Substitutions in an antibody Fv against an arabinose operon regulatory protein

The target was the arabinose operon regulatory protein from Mycoplasmatota, possibly a single domain of it: MNIKSHTNKTEQIIQNAVKYINSNYSDLNVSLESVSDYLNISVSYLSMLFSKNQKISFNKYLVKVRMEKAKELLKFTKDKVINISRLVGYNEVYYFSHSFKKYTGVSPKEFRANV

The starting Fv, numbered sequentially along each chain, was: VH: QVQLVQSGAEVKKPGSSVKVSCKASGGTFSRYGIGWVRQAPGQGLEWVGSVTPTYGITNYARKFQGRVTITADKSSNIAYMELTSLRFEDTAVYYCARVHVWPDPGTGRVTLLGIDVWGQGTTVTVSS VL: QSALTQPPSASGSPGQSVTISCTGTYNDVGKLEYLSWYQQHAGKVPKLMIFEGEPFDSGVPDRFSGSKSGNTASLTVSGLQAEDEADYYCSSDDKSLNIIVFGGGTKLTVL

The predicted pose of the binder on its target:
């Protein structure tokens, strides 16, 4: 009974973390620190719970959410790449382009041209 | 809003040295590289080298290795390029540049993504 | 000699389109990684115009565009205007040498 209650609370913390990321990925300030503050838990505890529950790190999950949204915007809009980078939470187009290329294998412009 | 302001023009004799400064204002150097690019009269742009202060990493074009030293003072946001054993062909405008970099964990190197801010240039004339 | 090859000159009349090529033939330069285009008016400092084929910011007119295919990148200036007369340089990251390589430059003349 207490084990199930503790497990449910742990799962709820991670569900709330995931929900927060999915709703706020466009904010460049989203981090382990900001989400841990939001959930009122330590950074170390959130990091450990997140990796254990989601099977990937917090940072990898955040990059995944941002890059998948970037692919959508590149495919379905004519927005400039610099604007898309800001819409998905990157302050500088250089880092966005580098991260996108690592994630997809091609530049944002090449991705758009081939979809 | 970052601006790069360089030291004034220099006239030097062959065999001497020059040290050019570059001060950043309106931002931090700590996550960027500071690069140096030169342009001889009527010629194109040529990479000299860079320093990435956060990681203590320098890179120099092969042509300048052994004659150039690029340094930065993280606390003052000032970078320096010193070129020794000056030759007539070193006559050029020397630009400092803010370089976007990406650290490469495990190799001690950085990927050079590109230049978004240029200094006003410092003319170095090597003349007898 | 630069490992990024550009034609030394290009020209066009107002309202026309001009394309400037940049070809990488050596080592990692042939990949054209982080390919950029800089504009330099006479007596002025270079200005970043195109990064990875797109105008770098809102200050760059949409008539400037970039593309690449294989080991060749292209800068296209459409609706050519008198103020476009300048020198244009491509650049790429050479990962093996850990430097930025510039093309030799192209002088664009507006006729």
């Amino acid at each position: 009974m207490n084990i199930k209650s503790h497990t449910n609370k742990t799962e709820q913390i991670i569900q709330n973390a995931v929900k927060y990321i999915n709703s706020n990925y466009s904010d460049l300030n989203v981090s382990l620190e900001s989400v841990s503050d939001y959930l009122n838990i330590s950074v170390s505890y959130l990091s450990m719970l997140f990796s254990k529950n989601q099977k990937i790190s917090f940072n990898k999950y955040l990059v995944k959410v941002r890059m998948e949204k970037a692919k959508e915007l590149l495919k379905f809009t004519k927005d400039k790449v610099i604007n898309i980078s800001r819409l998905v939470g990157y302050n500088e187009v250089y880092y966005f382009s580098h991260s996108f290329k690592k994630y997809t294998g091609v530049s944002p412009k090449e991705f758009r041209a081939n979809v | 809003q970052v601006q790069l302001v360089q030291s004034g023009a220099e006239v030097k004799k062959p065999g001497s040295s020059v040290k050019v400064s570059c001060k950043a204002s309106g931002g931090t150097f700590s996550r960027y590289g500071i690069g140096w690019v030169r342009q001889a009269p009527g010629q194109g742009l040529e990479w000299v080298g860079s320093v990435t202060p956060t990681y203590g990493i320098t890179n120099y074009a092969r042509k300048f290795q052994g004659r150039v030293t690029i340094t930065a003072d993280k606390s003052s946001n000032i970078a320096y390029m010193e070129l020794t054993s000056l030759r007539f062909e070193d006559t050029a405008v020397y630009y400092c540049a803010r370089v976007h970099v990406w650290p490469d964990p495990g190799t001690g190197r950085v990927t050079l993504l590109g230049i978004d801010v240029w200094g006003q240039g410092t003319t170095v004339t090597v003349s007898s | 000699q630069s490992a990024l090859t550009q034609p030394p000159s290009a020209s066009g009349s107002p309202g026309q389109s001009v394309t400037i090529s940049c070809t990488g033939t050596y080592n990692d330069v042939g990949k054209l990684e982080y390919l950029s285009w800089y504009q330099q008016h006479a007596g002025k400092v270079p200005k970043l115009m195109i990064f990875e084929g797109e105008p770098f910011d809102s200050g760059v007119p949409d008539r400037f565009s970039g593309s690449k295919s294989g080991n060749t990148a292209s800068l296209t200036v459409s609706g050519l205007q008198a103020e476009d007369e300048a020198d244009y340089y491509c650049s790429s990251d050479d990962k093996s040498l850990n430097i930025i390589v510039f093309g030799g430059g192209t002088k664009l003349t507006v006729l």

Every structure and binding effect described here was predicted by computation, not measured.

The first design was VL Y34W+F51D, which enlarged an aromatic residue in CDR-L1 and replaced a framework phenylalanine with an acid. The starting Fv had no reliable docking pose, so neither old residue had assignable contacts. The variant was predicted to bind more weakly than the start, which remained the incumbent. It had no reliable pose either, leaving no structural explanation.

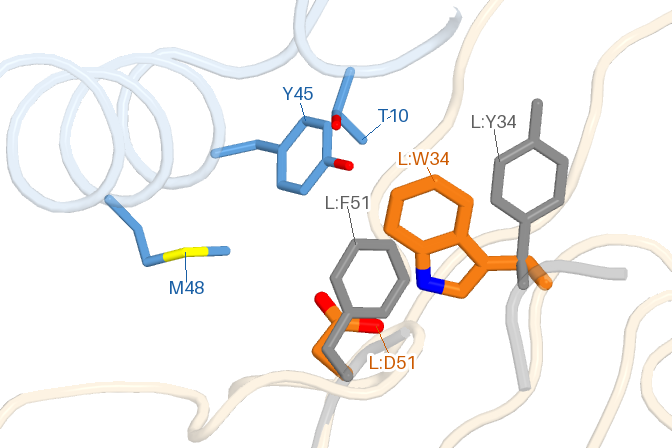
VL Y34W+F51D near target T10, Y45 and M48, with the old binder laid onto the new pose, old side chains in gray, new ones in orange and target residues in blue. Each close-up shows one of several predicted models, with close polar atoms joined by dashes; the text follows the consensus of the predictions, so the two can differ.

Next came VH R31L + VL F56Y, removing a charge from CDR-H1 and adding a hydroxyl in CDR-L2, again at positions with no known partners. With these installed, the Fv was expected to bind about as well as the incumbent, and they were not kept. Its placement on the target remained too uncertain to interpret.

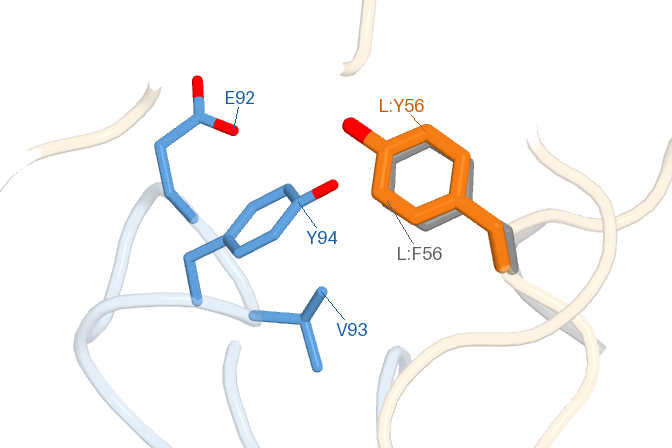
VL F56Y with target E92, V93 and Y94.

VL K31N+E33D neutralized a lysine and shortened an acid in CDR-L1, neither of which had a defined contact. This design came out ahead in the prediction and became the incumbent. A credible pose emerged, in which VL D33 formed a salt bridge with target K101 while VL N31 made no consistent contact. The shorter acid may have placed its charge better, and losing a nearby lysine may have eased the approach to a basic patch, but the two effects could not be separated.

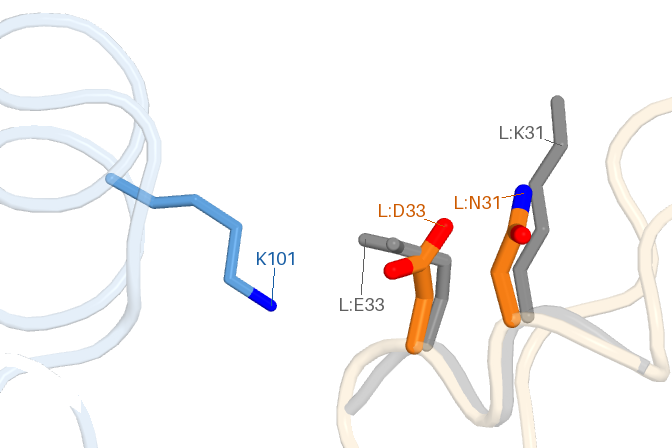
VL K31N+E33D with target K101.

VL F56L altered a CDR-L2 residue that lay against V93 and Y94 on a target helix. It was predicted to outperform the incumbent and was carried forward. The leucine kept the same partners, while VL E52 gained packing against target S107 and VL F51 lost contact with target S97. A smaller aliphatic side chain perhaps seated more easily on this hydrophobic patch. The earlier tyrosine here made a poor comparison, having come with another substitution in an Fv without a settled pose.

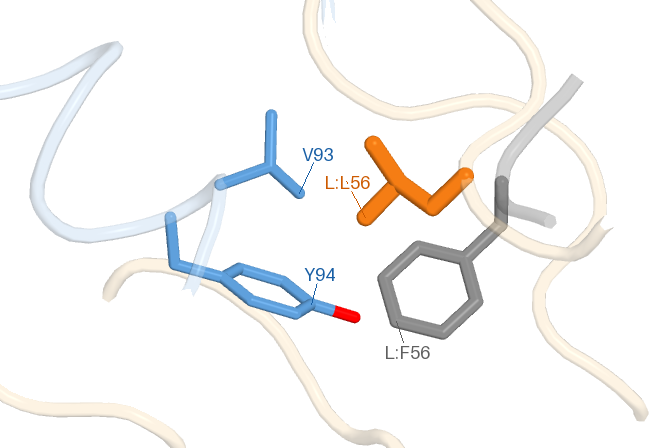
VL F56L with target V93 and Y94.

VH T111K replaced a CDR-H3 threonine that rested against target H98. Set against the incumbent, the variant was a far weaker binder in the model, and it no longer docked convincingly. A long, positively charged side chain was probably hard to accommodate beside H98, with target K101 only a helical turn away.

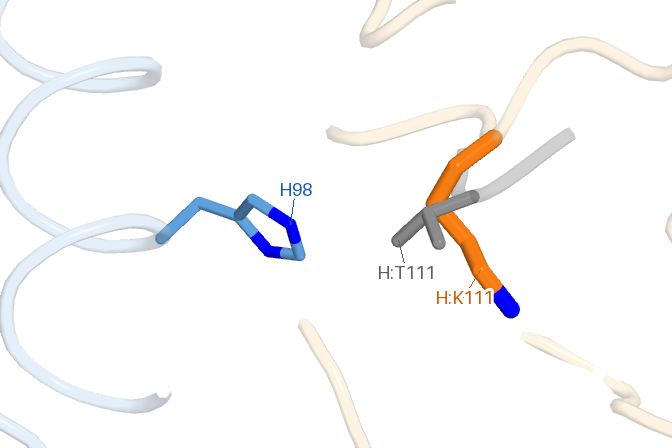
VH T111K with target H98.

VL F51I+E52N changed adjacent residues: framework F51 packed against target Y94, and E52 of CDR-L2 paired with target K101 and touched S107. With both substitutions, the Fv was predicted to be markedly inferior, and its pose became unreliable. Asparagine cannot form the salt bridge and isoleucine lacks the flat aromatic face, so either could have been responsible.

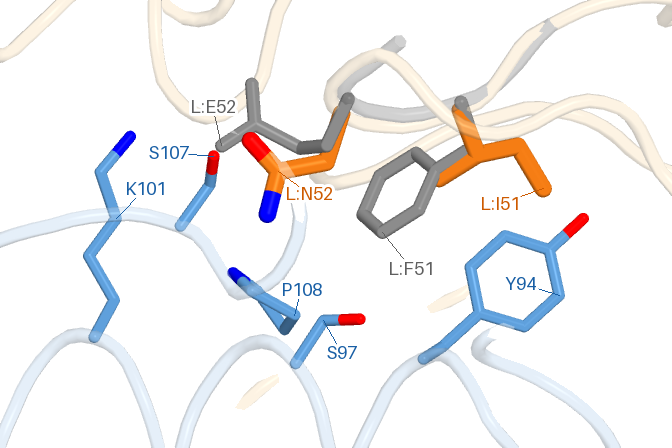
VL F51I+E52N, laid onto the earlier design's pose, with target Y94, S97, K101, S107 and P108.

In VH Y32I+H100Y, both old residues hydrogen-bonded to target E92, Y32 from CDR-H1 and H100 from CDR-H3, and the histidine also packed against target Y94. The prediction put this design ahead, making it the incumbent. VH Y100 kept the hydrogen bond and packed against target E92, Y94 and Y95, whereas VH I32 only grazed Y95. VH R31 exchanged its salt bridge to E92 for a backbone hydrogen bond to Y95, VH D116 came against Y94, and VL E52 left S107. The larger ring plausibly covered the target's tyrosines better while still offering a donor to the acid, although neither substitution was tried alone.

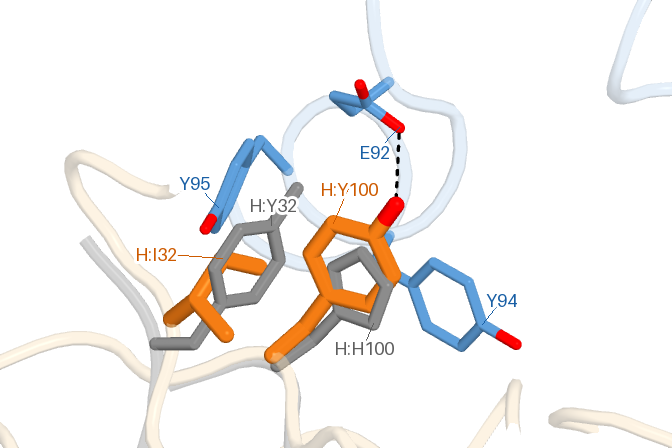
VH Y32I+H100Y with target E92, Y94 and Y95.

VH W102H + VL E52R involved a CDR-H3 tryptophan lying on target Y95 and H98, and the CDR-L2 glutamate paired with target K101. The pair was predicted to underperform the incumbent badly, and no dependable pose remained. Histidine offers much less packing surface than tryptophan, and arginine would set a positive charge opposite the lysine. Both were plausible liabilities, with their shares unknown.

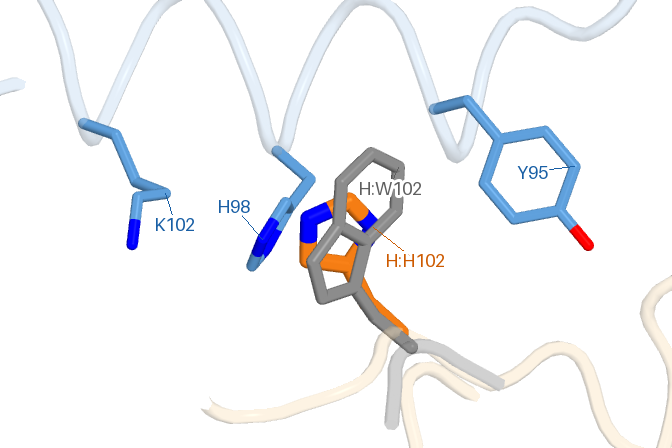
VH W102H, laid onto the earlier design's pose, with target Y95, H98 and K102.

VH L113Y enlarged a CDR-H3 leucine that nestled against target Y94, Y95 and H98. The variant was computed to be a much weaker binder than the incumbent. The tyrosine touched Y94 and hydrogen-bonded to H98, but the pose shifted. The hydrogen bonds from the VH R31 backbone to Y95 and from VH Y100 to E92 disappeared, as did the packing of VH D116 on Y94. The ring was apparently too large for the leucine's niche, and its new hydrogen bond did not pay for the disruption.

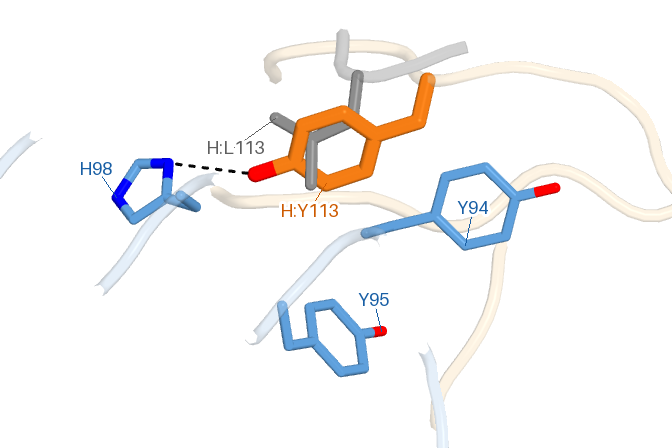
VH L113Y with target Y94, Y95 and H98.

VH G114L added a side chain to the neighboring CDR-H3 glycine, which only brushed target Y94. With it, the Fv was expected to be an inferior binder. The leucine did pack against Y94, and VL L56 reached target V81. However, VH L113 and D116 both lost Y94, and VH Y100 lost its hydrogen bond to target E92. The added bulk seemed to displace useful contacts instead of filling an empty space.

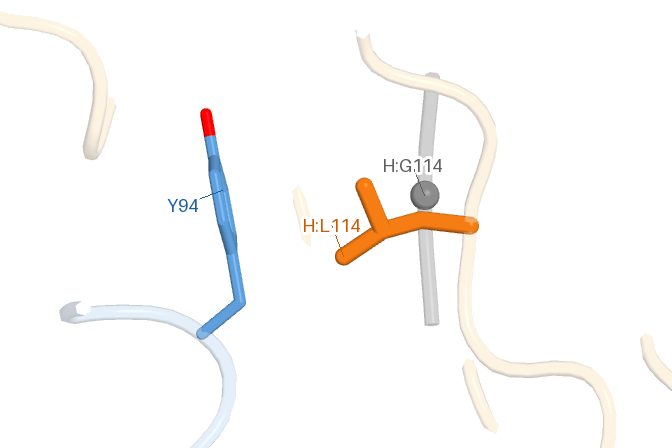
VH G114L with target Y94.

VL D57I made a CDR-L2 aspartate hydrophobic at a position with no persistent target contact. It finished behind the incumbent in the prediction. The isoleucine found no steady partner either, so the contacts did not explain the decline.

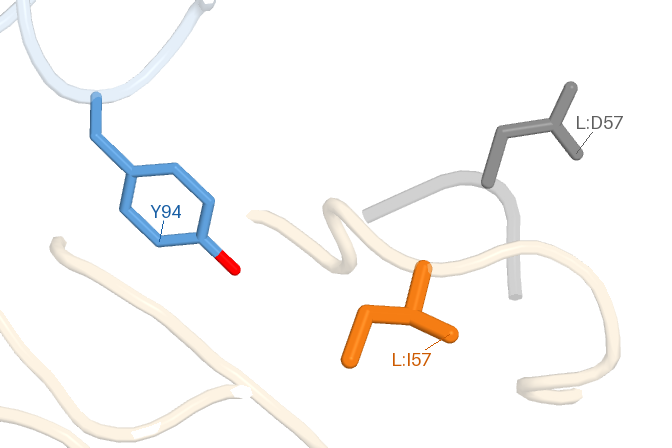
VL D57I near target Y94, with the old binder laid onto the new pose.

VH Y100D replaced the CDR-H3 tyrosine that hydrogen-bonded to target E92 and packed against E92, Y94 and Y95. Predicted binding fell far short of the incumbent's, and the Fv lost its defined pose. This lone substitution showed how much the position mattered in the model. Aspartate probably failed in two ways, by removing the ring and by bringing a negative charge up to E92.

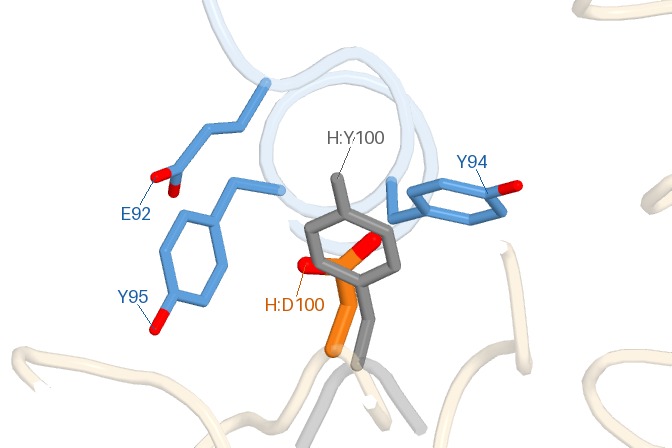
VH Y100D with target E92, Y94 and Y95.

VH Y100L + VL E52T changed that same tyrosine, with its contacts to target E92, Y94 and Y95, together with the glutamate bridging to target K101. This variant was a far weaker predicted binder than the incumbent and could not be placed with confidence. Leucine is hydrophobic but cannot donate a side-chain hydrogen bond, and threonine has no charge to offer the lysine. Either loss might have been enough.

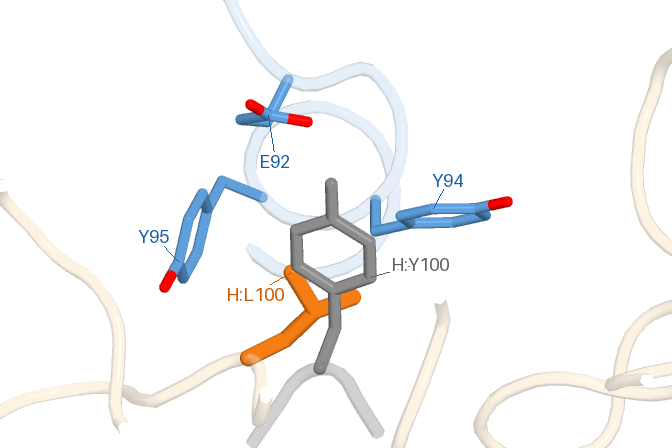
VH Y100L with target E92, Y94 and Y95.

VH G114W put the largest side chain on the CDR-H3 glycine that skimmed target Y94. With tryptophan installed, the modelled binder was greatly inferior and had no trustworthy pose. The penalty had grown from leucine to tryptophan, suggesting that there was little room here. The loop may also have depended on glycine's backbone freedom.

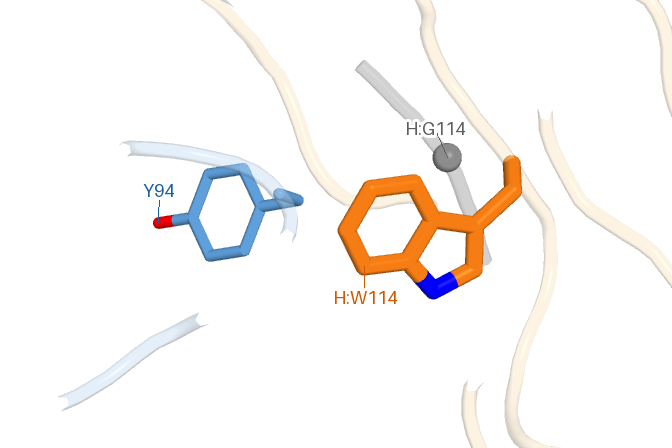
VH G114W with target Y94.

VH V101W enlarged a CDR-H3 valine that made only glancing contact with target Y95. The calculation placed it behind the incumbent. The tryptophan engaged Y95 no more than the valine had, although VL E52 regained target S107. The extra bulk bought no direct packing, but the contacts did not reveal why it should have hurt.

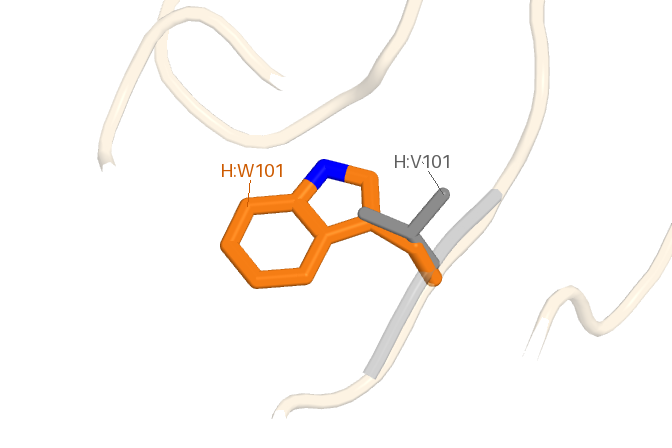
VH V101W, with no target residue close enough to be drawn.

VH F29S exchanged a CDR-H1 phenylalanine, which had no stable contact with the target, for a small polar residue. It was predicted to outperform the incumbent and took its place. The serine also stayed clear of the target, but VL F51 recovered its packing on target S97 and VL E54 gained a hydrogen bond to the backbone of target V81. The effect was presumably indirect, perhaps a change in CDR-H1 that let the whole Fv settle differently.

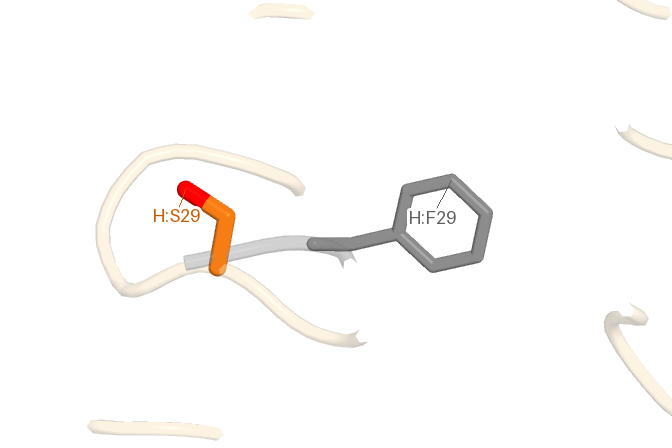
VH F29S, with no target residue close enough to be drawn.

VH Y100R + VL E54S replaced the tyrosine engaging target E92, Y94 and Y95, and the CDR-L2 glutamate that packed on target V81 and hydrogen-bonded to its backbone. Compared with the incumbent, the variant was predicted to bind far more weakly. The arginine formed a salt bridge with E92 and still touched both tyrosines, and VL L48 gained contact with Y94. The serine stayed against V81 but lost the hydrogen bond. That loss, or a poorer fit of the flexible arginine, could have been the cause; the new salt bridge did not rescue the pair.

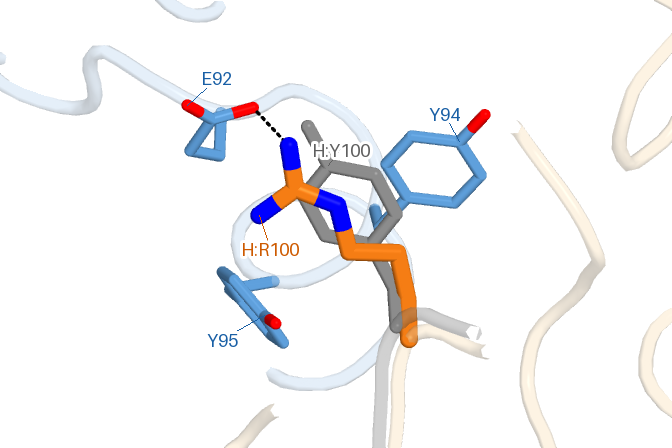
VH Y100R with target E92, Y94 and Y95.

The best design overall carried VH F29S+Y32I+H100Y and VL K31N+E33D+F56L. It was predicted to bind far better than the start, with an interface modelled at moderate confidence. Its sequence was: VH: QVQLVQSGAEVKKPGSSVKVSCKASGGTSSRIGIGWVRQAPGQGLEWVGSVTPTYGITNYARKFQGRVTITADKSSNIAYMELTSLRFEDTAVYYCARVYVWPDPGTGRVTLLGIDVWGQGTTVTVSS VL: QSALTQPPSASGSPGQSVTISCTGTYNDVGNLDYLSWYQQHAGKVPKLMIFEGEPLDSGVPDRFSGSKSGNTASLTVSGLQAEDEADYYCSSDDKSLNIIVFGGGTKLTVL

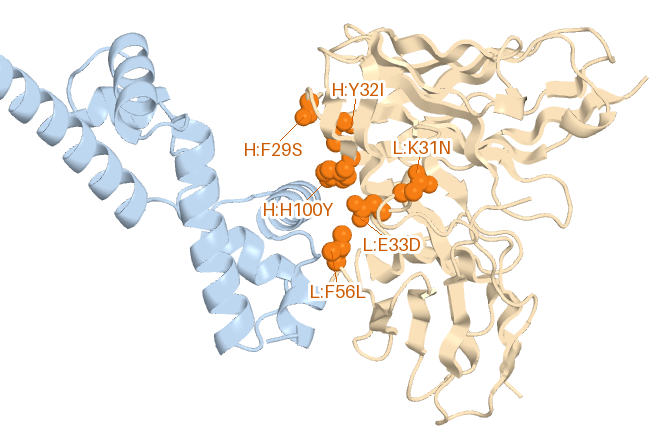
The whole final complex, with the target in pale blue, the binder in pale orange and the side chains that differ from the start as orange spheres.

Taken together, the predictions favored a binder that covered the target's helical face at V93, Y94, Y95 and H98 with closely fitted aromatic and aliphatic side chains. At VH 100 they favored tyrosine, able both to pack on Y94 and Y95 and to hydrogen-bond to E92. Beside it, VH W102 supplied a broad ring, VH L113 a compact hydrophobe and VH G114 the apparent clearance, with VH R31 and D116 adding support. VL F51 and L56 extended the hydrophobic cover, and VL Y34 lay against target H98 and K101.

Around that center, the preferred design met the target's lysines with acids: VL D33 and E52 at K101, and framework VL D62 at K80. VL E54 hydrogen-bonded to the backbone of target V81, and the backbones of VL G53 and G66 to target K109. Every design that replaced VL E52 was predicted to fare far worse, though each also carried another substitution.

The predictions argued against an acid facing target E92, a lysine at VH 111, and extra bulk at VH 101, 113 or 114. They favored keeping the existing packing and charge pairs intact, since a new hydrogen bond, salt bridge or hydrophobic contact repeatedly failed to make up for what was lost alongside it.